# A minibinder for a Roadblock/LAMTOR2 domain

The target was a Roadblock/LAMTOR2 domain-containing protein from Chloroflexota.

Target sequence: MPEYRVQVLEDILRRLHKSVDGLHGTVVVSIEGFVVAAYSGEGRSRTSNPVDSPQIAAMAAAIIALGERVLGRLARGEIDRILLDGTEGGIIVVPAGPEAAVATMVNKEAKLGLVMHELRRSSREVYKVLVRTAQEEKVR

Starting binder sequence: SEYQFPNMSEEENREYHRRNRLVKELIKEAKEEVKKHGGDKEKAIDLYYAFKVYILANPGLTEEELRKVYEKFLKKLEKI

Computed backbone of the complex, before any changes:
């Protein structure tokens, strides 16, 4: 089962990377900061995925936690998305249910609107897989 | 069921996941302590998020250090 979930999640991320240009690496991260799945692109080694790192996943979860509190304190609801727009590109984080998120690294030329649209679709697919596999693990 | 980093040894992956289980447990315990806290709810929630952000932003903390940070959280919570 563990390899099945990772493979299914990787397939979702692969389709994301095919649906838009400008993605350098994508990770599914838990809200506790650990990597659930990752994808770096067709023909790339898994070791070359810049967001497939324990440190990056943990820092993403920290940013999510801080954002949740800021929004909660200001009565602005729950996180819809997080965009870190850097001079050399960006990182976009979208929730995949209450326990996980999808974070993707984009280059400077990426069309952020298209990336956001496809990332939300992918995050919904990720969430469905996480719910289904969690239920299957409880039954076993 | 646990993700395996390709550039880490089997032992390194095992240690990563052992640490992750502790982090997950401490976050869960901290959340439960805040839920049953009878004092100032907003201060307790602020303290919970400060604890959570700190341990997540510092992935280099050892298991011993994580437990000490959690003990400090509990002591601060008692004063609220």
């Amino acid at each position: 089962m563990p390899e099945y979930r990772v493979q299914v999640l990787e397939d979702i991320l692969r389709r994301l990377h095919k649906s838009v240009d400008g993605l350098h690496g994508t990770v599914v991260v838990s809200i506790e900061g650990f990597v659930v799945a990752a994808y770096s692109g067709e023909g790339r080694s898994r070791t070359s995925n810049p967001v497939d790192s324990p440190q990056i996943a943990a820092m993403a979860a920290a940013i999510i936690a801080l954002g949740e509190r800021v929004l909660g304190r200001l009565a602005r609801g729950e996180i819809d998305r997080i965009l870190l727009d850097g001079t050399e590109g960006g990182i976009i984080v979208v929730p995949a249910g209450p326990e996980a998120a999808v974070a993707t690294m984009v280059n400077k030329e990426a069309k952020l609107g298209l990336v956001m649209h496809e990332l939300r679709r992918s995050s919904r697919e990720v969430y469905k897989v996480l719910v289904r596999t969690a239920q299957e693990e409880k039954v076993r | 069921s646990e993700y395996q980093f390709p550039n880490m040894s089997e032992e390194e992956n095992r240690e990563y996941h052992r640490r992750n289980r502790l982090v997950k447990e401490l976050i869960k315990e901290a959340k439960e302590e805040v839920k049953k806290h009878g004092g100032d709810k907003e201060k307790a929630i602020d303290l919970y998020y400060a604890f959570k952000v700190y341990i997540l932003a510092n992935p280099g903390l050892t298991e011993e250090e994580l437990r000490k940070v959690y003990e400090k959280f509990l002591k601060k919570l008692e004063k609220i």

Nothing was measured at the bench; all structures and effects on binding were computed.

## 1. F5W+Y16F+K24Y

In the starting binder, Phe5 lay in the N-terminal loop against target Val35, Asp52, Ser53 and Pro54. On helix 1, Tyr16 touched target Phe34 and Pro54 and hydrogen-bonded to the Val35 backbone, while binder Lys24 met target Glu32.

The prediction made F5W+Y16F+K24Y a loser for binding, and the starting sequence remained the working design. The mutant could not be placed reliably on the target. Removing the hydroxyl of Tyr16 or adding bulky rings may have hurt, but these effects were not separated.

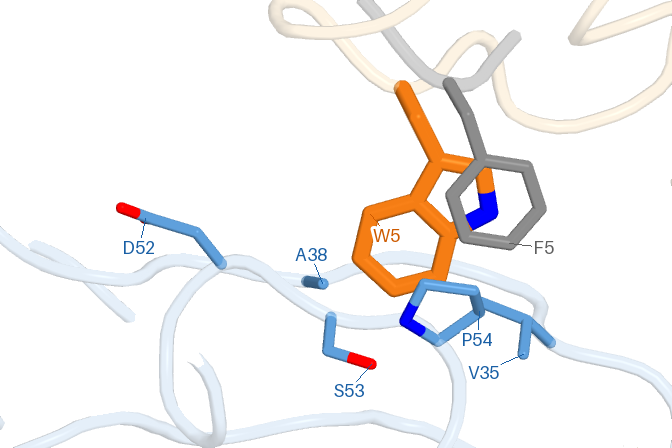
F5W near target Val35, Asp52 and Pro54, with the old side chain gray, the new one orange and target residues blue. These views use one predicted model apiece and draw its polar contacts as dashes; the discussion ignores those that don't recur across predictions.

## 2. N20M+P59S

Binder Asn20, on helix 1, rested against target Phe34, and the binder's loop residue Pro59 against target Gln55 and Ala58.

N20M+P59S was probably a neutral change for predicted binding and was not kept. Met20 reached target Gly33 as well as Phe34, whereas Ser59 only grazed the proline's partners. The hydrogen bond from binder Tyr16 moved from the backbone of target Val35 to that of Gly33, suggesting rearrangement without net gain.

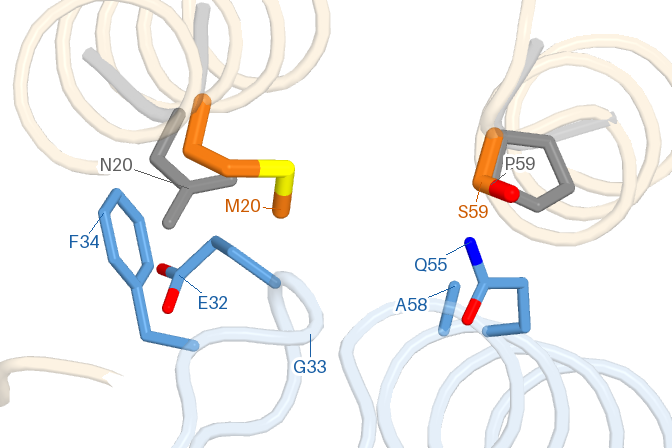
N20M+P59S with target Gly33, Phe34, Gln55 and Ala58.

## 3. S1P+E2K

At the binder's N-terminus, Ser1 touched target Pro2 and made a backbone hydrogen bond to target Arg5. Binder Glu2 had no lasting partner.

In the S1P+E2K mutant, predicted recognition of the target was about equal to that of the working design, which stayed unchanged. Pro1 kept both of the serine's contacts and Lys2 found none, which may explain the indifference.

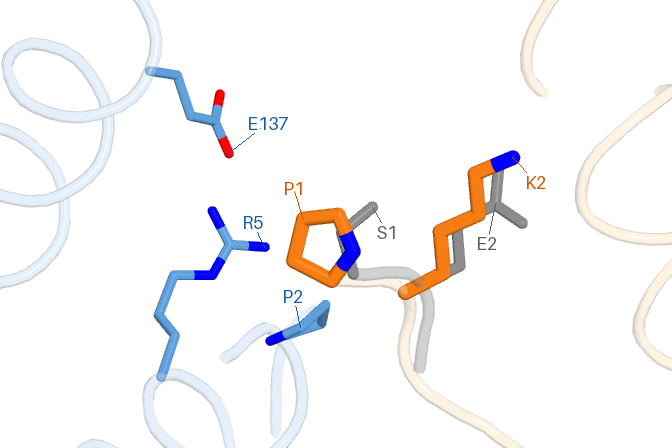
S1P+E2K with target Pro2, Arg5 and Glu137.

## 4. K52R

Lys52, on the binder's helix 2, lay against Ala65 in a target helix.

The computed effect of K52R on binding was an improvement, and the mutant became the working design. Arg52 retained the Ala65 contact and added a salt bridge to target Glu68. Its longer reach and broad guanidinium group probably engaged a carboxylate that lysine, despite its equal charge, had missed.

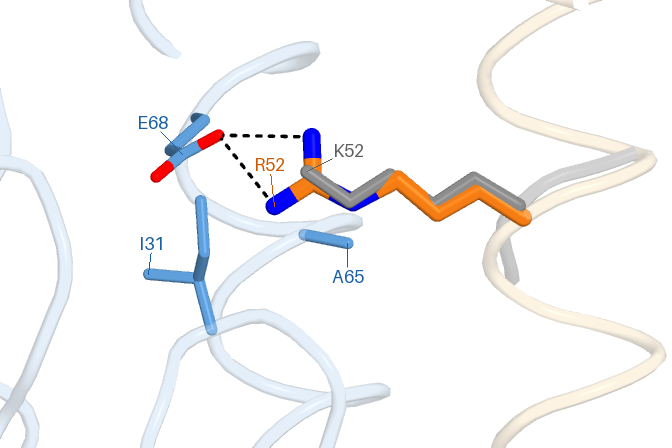
K52R beside target Ile31, Ala65 and Glu68.

## 5. N20M

Binder Asn20, still against target Phe34, was now swapped alone.

N20M could be called neutral for predicted binding and was set aside. Methionine again touched target Gly33 and Phe34, and binder Tyr16 gained a hydrogen bond to the Gly33 backbone. Methionine often suits an aromatic neighbor, but extra nonpolar contact seemed worth little here.

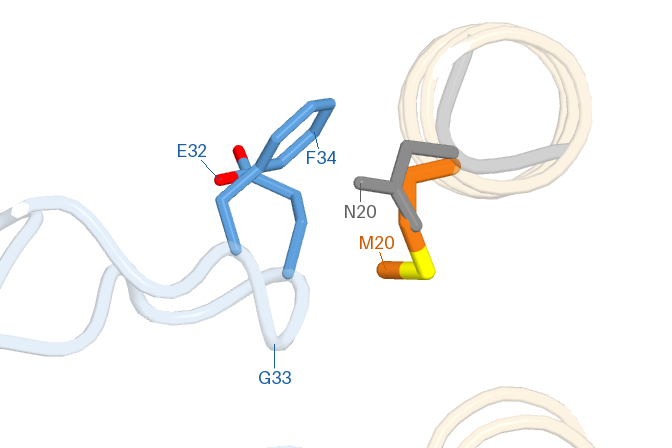
N20M beside target Glu32, Gly33 and Phe34.

## 6. S1D+N20E

In the working design, Ser1 only brushed target Pro2 and Glu3, while Asn20 leaned on target Phe34.

S1D+N20E was predicted to be a far better binder and was carried forward. Asp1 settled against target Tyr4 and Val6 and hydrogen-bonded to the backbone of Arg5 and Val6. Binder Glu20 kept the contact with target Phe34. Aspartate suits the exposed backbone amides at the start of a helix, so it may have capped this one, although this mutant could not apportion the credit.

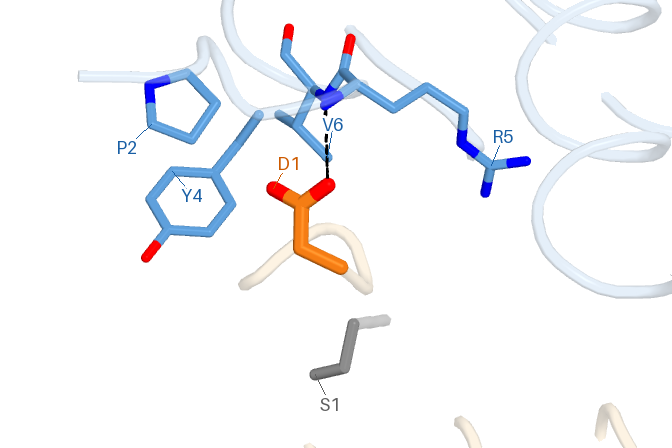
S1D with target Tyr4, Arg5 and Val6.

## 7. R52K

Binder Arg52, which touched target Ala65 and paired with Glu68, was returned to lysine.

In the R52K mutant, modelled recognition was poorer than in the working design, so arginine stayed. Lys52 still met target Ala65 but made no salt bridge, and binder Glu42 lost a backbone hydrogen bond to target Arg69. The swaps in both directions thus pointed to the bridge with target Glu68 as arginine's likely advantage.

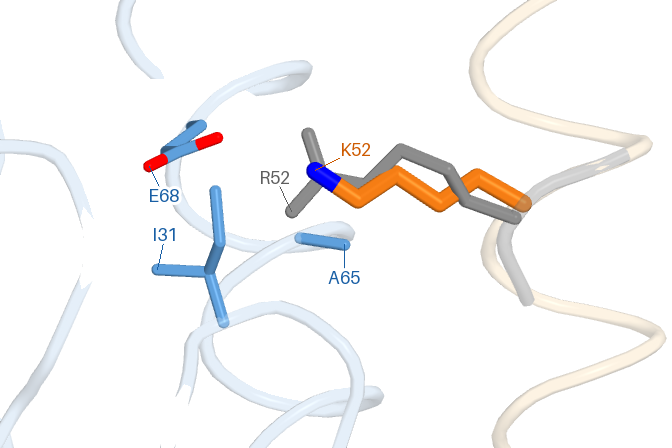
R52K beside target Ile31, Ala65 and Glu68.

## 8. E2V+F5S+L56M

Binder Glu2 grazed target Val6, and Phe5 covered target Val35 and Asp52 through Pro54. Leu56, on helix 2, sat against target Glu32, Ala61 and Ala62.

The predicted effect of E2V+F5S+L56M on binding was neutral, and the swaps were dropped. Val2 remained peripheral, Met56 kept the leucine's partners, and Ser5 made no lasting contact. The Phe5 ring may have mattered less than its contacts implied, unless another swap offset its loss.

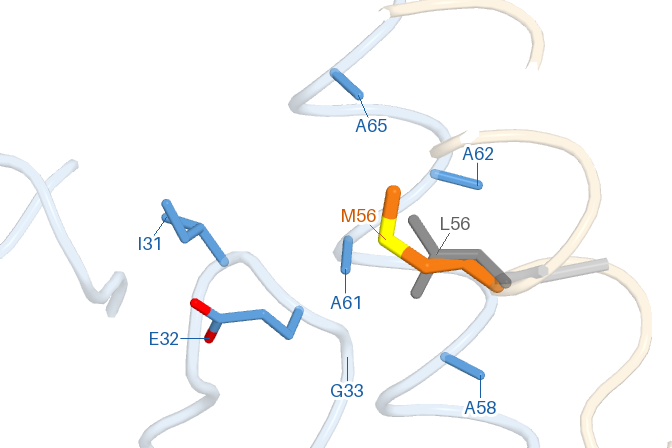
L56M among target Glu32, Ala61 and Ala62.

## 9. Y3N+Q4M

Tyr3, in the binder's N-terminal loop, lay along target Val35 through Ala38, touched Asp52, and hydrogen-bonded to target Arg46 and Asp52. Binder Gln4 scarcely reached Arg46.

By prediction, Y3N+Q4M was a heavy loser for binding and was discarded. No dependable bound arrangement emerged. Loss of the tyrosine was the likelier cause, since asparagine is too small to cover the same stretch of target while reaching its polar partners.

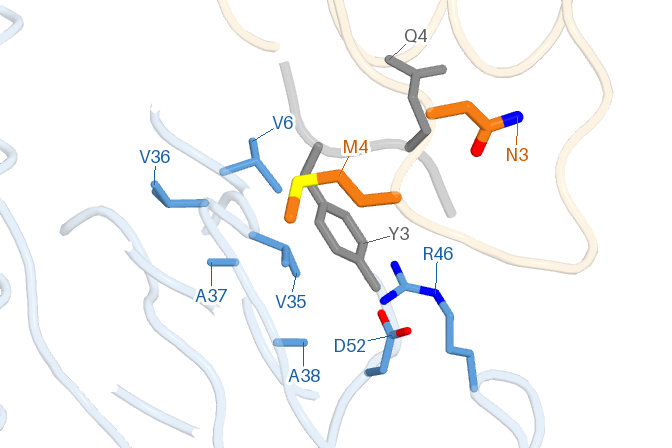
Y3N+Q4M laid onto the earlier design's pose, near target Val35, Val36, Arg46 and Asp52.

## 10. Y3M+E42L+L56Y

Binder Tyr3 spanned target Val35 through Ala38 and bonded to Arg46 and Asp52. On helix 2, Glu42 made a salt bridge and a backbone hydrogen bond with target Arg69, and Leu56 touched target Glu32, Ala61 and Ala62.

Y3M+E42L+L56Y was expected to be a far worse binder and was not adopted. Met3 and Leu42 only skimmed the target, although Tyr56 added contact with target Ala65 and a hydrogen bond to the Ile31 backbone. Losing the aromatic anchor and the charge pair probably outweighed these additions.

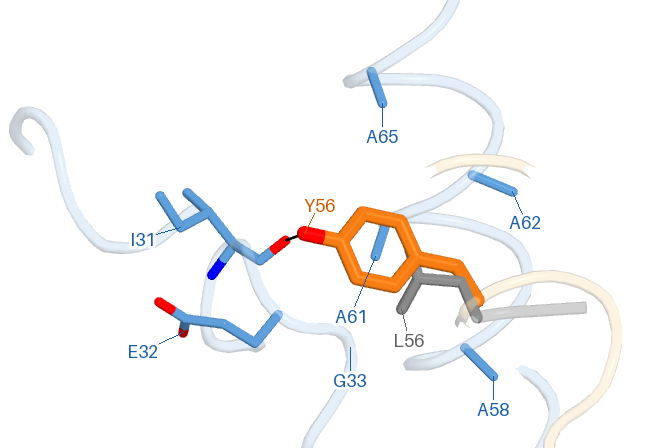
L56Y among target Ile31, Glu32, Ala61, Ala62 and Ala65.

## 11. T62S

Thr62 occupied a binder loop and had no persistent contact with the target.

In the T62S mutant, computed recognition roughly matched that of the working design, which was retained. Ser62 found no partner either, so removing a methyl group here presumably left the interface undisturbed.

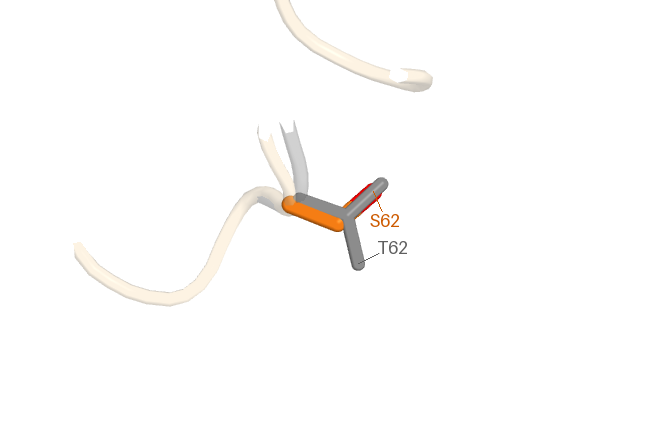
T62S, with no target residue near enough to be drawn.

## 12. Y3Q+N7R

Binder Tyr3 lay along the target strand and bonded to target Arg46 and Asp52. Asn7, in the same binder loop, lightly touched target Thr47.

The predicted effect of Y3Q+N7R on binding was a large reduction, and neither swap was kept. The mutant's position on the target was uncertain. Every mutant lacking Tyr3 had fared badly, suggesting that neither an amide nor methionine could replace its ring and hydroxyl, though other swaps were always present.

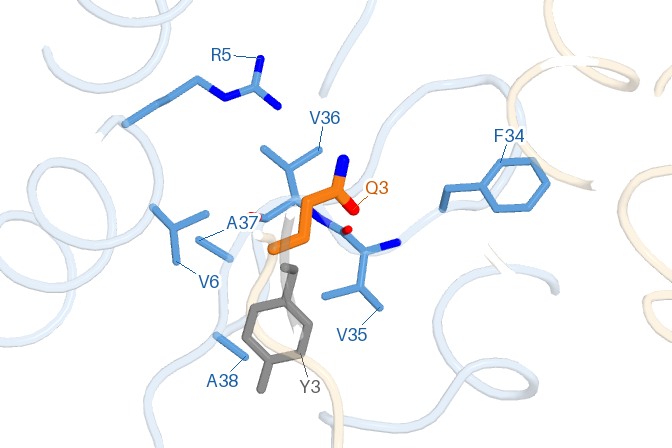
Y3Q laid onto the earlier design's pose, beside target Val35, Val36, Ala37 and Ala38.

## 13. R19M+K72E

Arg19, on the binder's helix 1, made only glancing contact with target Phe34. Lys72, on helix 3, had no regular partner on the target.

R19M+K72E was a predicted winner for binding and became the working design. Met19 still only grazed Phe34 and Glu72 remained unengaged, so the contacts did not explain the gain. Both swaps made the binder more negative, leaving longer-range electrostatics as one possibility.

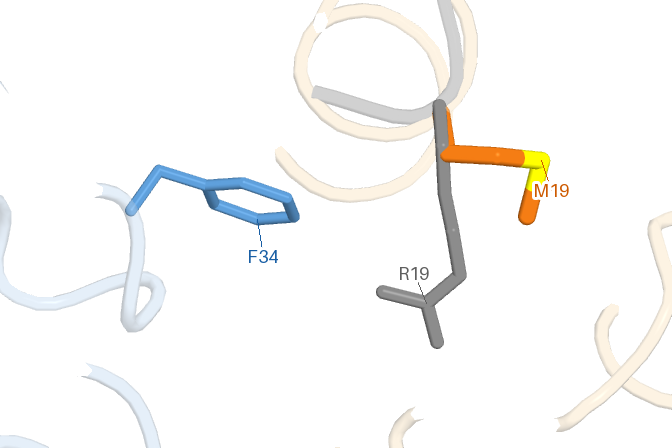
R19M near target Phe34.

## 14. E20N

Binder Glu20, resting against target Phe34, was returned to the original asparagine.

E20N was modelled as a far worse binder, and glutamate stayed. Asn20 still touched Phe34, and the only contact lost was the backbone hydrogen bond from binder Glu42 to target Arg69. This lone swap showed that Glu20 mattered to the prediction, perhaps through its charge, although it had no salt bridge with the target to explain so large an effect.

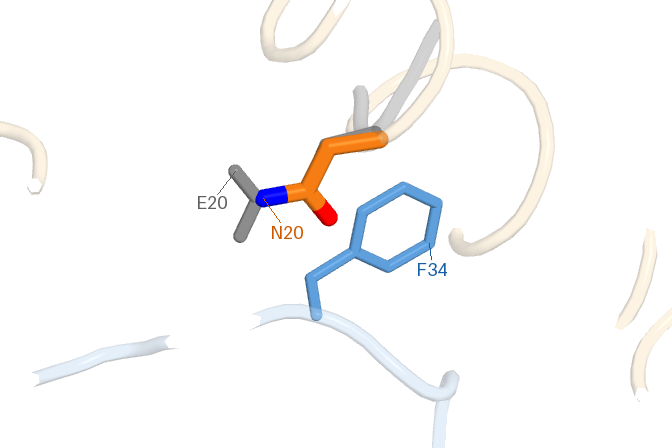
E20N beside target Phe34.

## 15. E20L

The same binder glutamate next to target Phe34 was swapped for nonpolar leucine.

In the E20L mutant, predicted recognition was far poorer than in the working design, and the swap was rejected. Leu20 kept the Phe34 contact, and binder Tyr16 gained a hydrogen bond to the target Gly33 backbone. Binder Asp1, however, lost its bonds to target Arg5 and Val6. Hydrophobic contact apparently could not replace glutamate, which may have influenced how the whole binder sat.

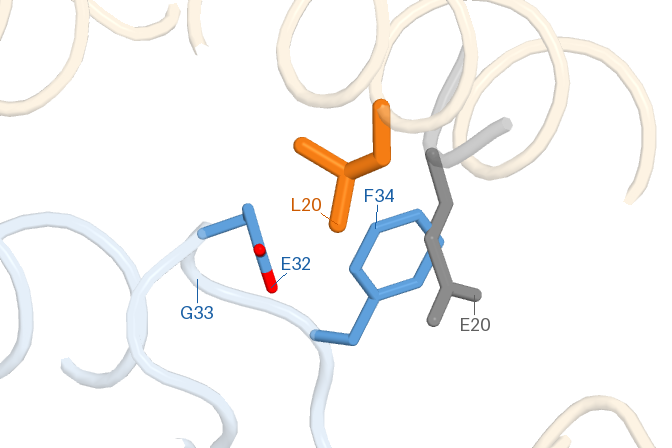
E20L beside target Glu32, Gly33 and Phe34.

## 16. Q4N+L47A+V53Y

Neither Gln4 in the binder's loop nor Leu47 on helix 2 engaged the target consistently. Val53, also on helix 2, touched target Leu66.

Judged against the working design, the computed effect of Q4N+L47A+V53Y on binding was an improvement, and all three swaps were kept. Tyr53 reached target Ala62 as well as Leu66, Asn4 brushed target Arg46, and Ala47 stayed unengaged. Binder Val23 and Arg52 also gained contacts with target Glu32 and Ile31, respectively. Fuller coverage of the nonpolar helix face by the tyrosine was a plausible cause, but V53Y was not tested alone.

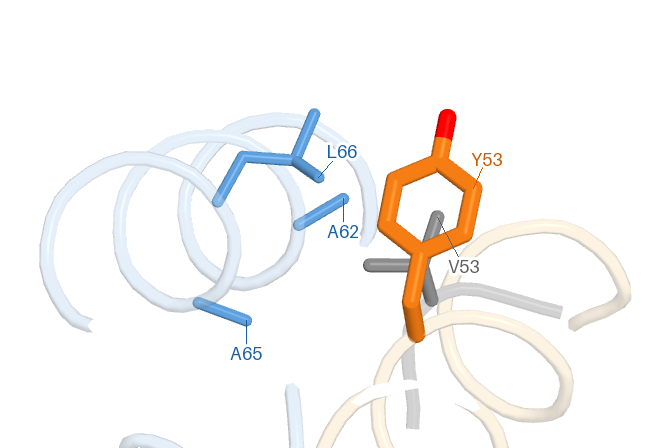
V53Y with target Ala62, Ala65 and Leu66.

## 17. P6L+E20Q

The binder's loop residue Pro6 rested on target Arg46 and Thr47, and its Glu20 on target Phe34.

The prediction marked P6L+E20Q as a loser for binding by a wide margin, leaving the working design unchanged. Leu6 kept only Arg46, while Gln20 still met Phe34. Binder Asp1 lost its hold on target Val6 and came near the like-charged target Glu137. Glutamine has glutamate's shape without its charge, so the result fitted a role for that charge, though loosening the loop by removing proline may also have hurt.

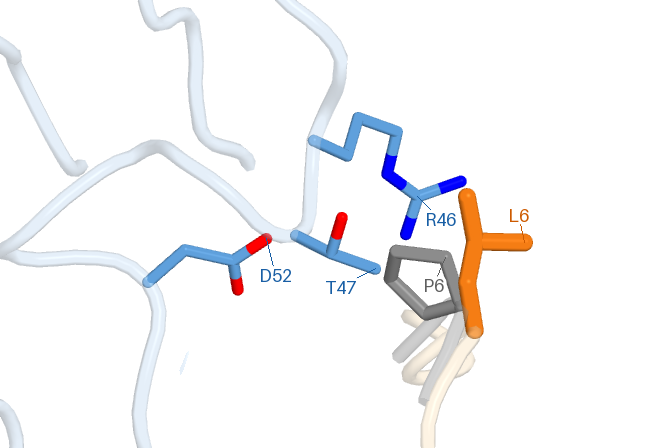
P6L near target Arg46, Thr47 and Asp52.

## 18. E20G+Y49W

Binder Glu20 touched target Phe34. Tyr49, on helix 2, lay across target Ala65, Glu68 and Arg69 and hydrogen-bonded to Glu68.

E20G+Y49W was computed to be a far worse binder and was not retained. Gly20 hardly reached Phe34, and Trp49 kept the tyrosine's neighbors without its hydrogen bond. Target Arg69 lost its salt bridge to binder Glu42 and its contact with binder Ile45. Either swap could have contributed, since glycine removed a charge and tends to weaken helices, while the larger ring may have disturbed Arg69.

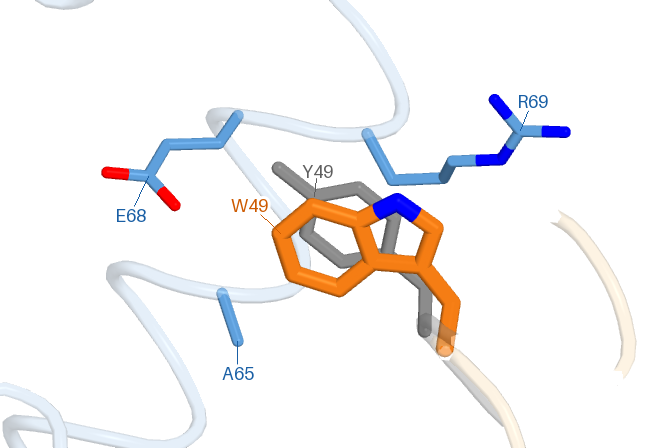
Y49W with target Ala65, Glu68 and Arg69.

## The final design and what the predictions favored

The best design was mutant 16, which carried S1D+Q4N+R19M+N20E+L47A+K52R+V53Y+K72E. It was predicted to bind far better than the starting design, with a confidently modelled interface.

Final binder sequence: DEYNFPNMSEEENREYHRMERLVKELIKEAKEEVKKHGGDKEKAIDAYYAFRYYILANPGLTEEELRKVYEEFLKKLEKI

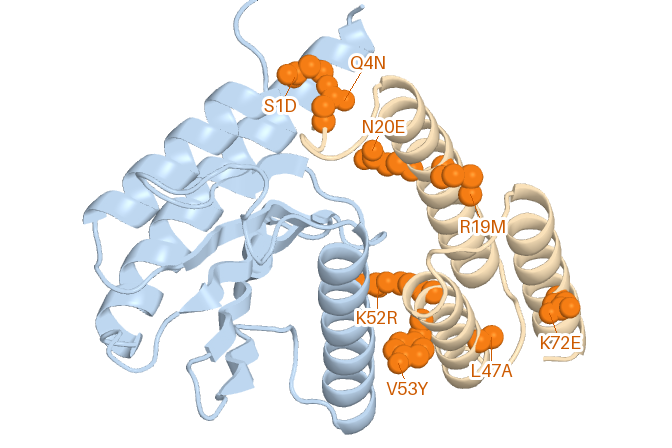
The whole final complex, with the target pale blue, the binder pale orange and side chains that differ from the start as orange spheres.

In the binder's N-terminal loop, the predictions favored tyrosine at position 3, lying along target Val35 through Ala38 and bonding to Asp52. Aspartate at position 1 appeared to suit the backbone of target Arg5 and Val6, although its contribution was never isolated. Binder Phe5 and Pro6 added packing, but one mutant lost Phe5 at no net cost.

On helix 1, binder Tyr16, Glu20 and Val23 gathered around target Phe34, with Tyr16 also bonding to the target Val35 backbone. The clearest preference was for glutamate at position 20, even though other side chains touched the same ring.

On helix 2, the favored design covered the target's alanine-rich helix with large side chains at positions 49, 53 and 56 and matched its charges. Binder Arg52 paired with target Glu68, binder Glu42 and Asp46 with target Arg69, and Asp46 also with target Arg73. Outside the main contacts, binder Met19 and Glu72 were favored together, for unclear reasons.

The predictions argued against replacing binder Tyr3, putting an uncharged residue at position 20, or using lysine at position 52. Mutants that removed the polar groups of binder Tyr16, Glu42 or Tyr49 also fared worse, though always alongside other swaps.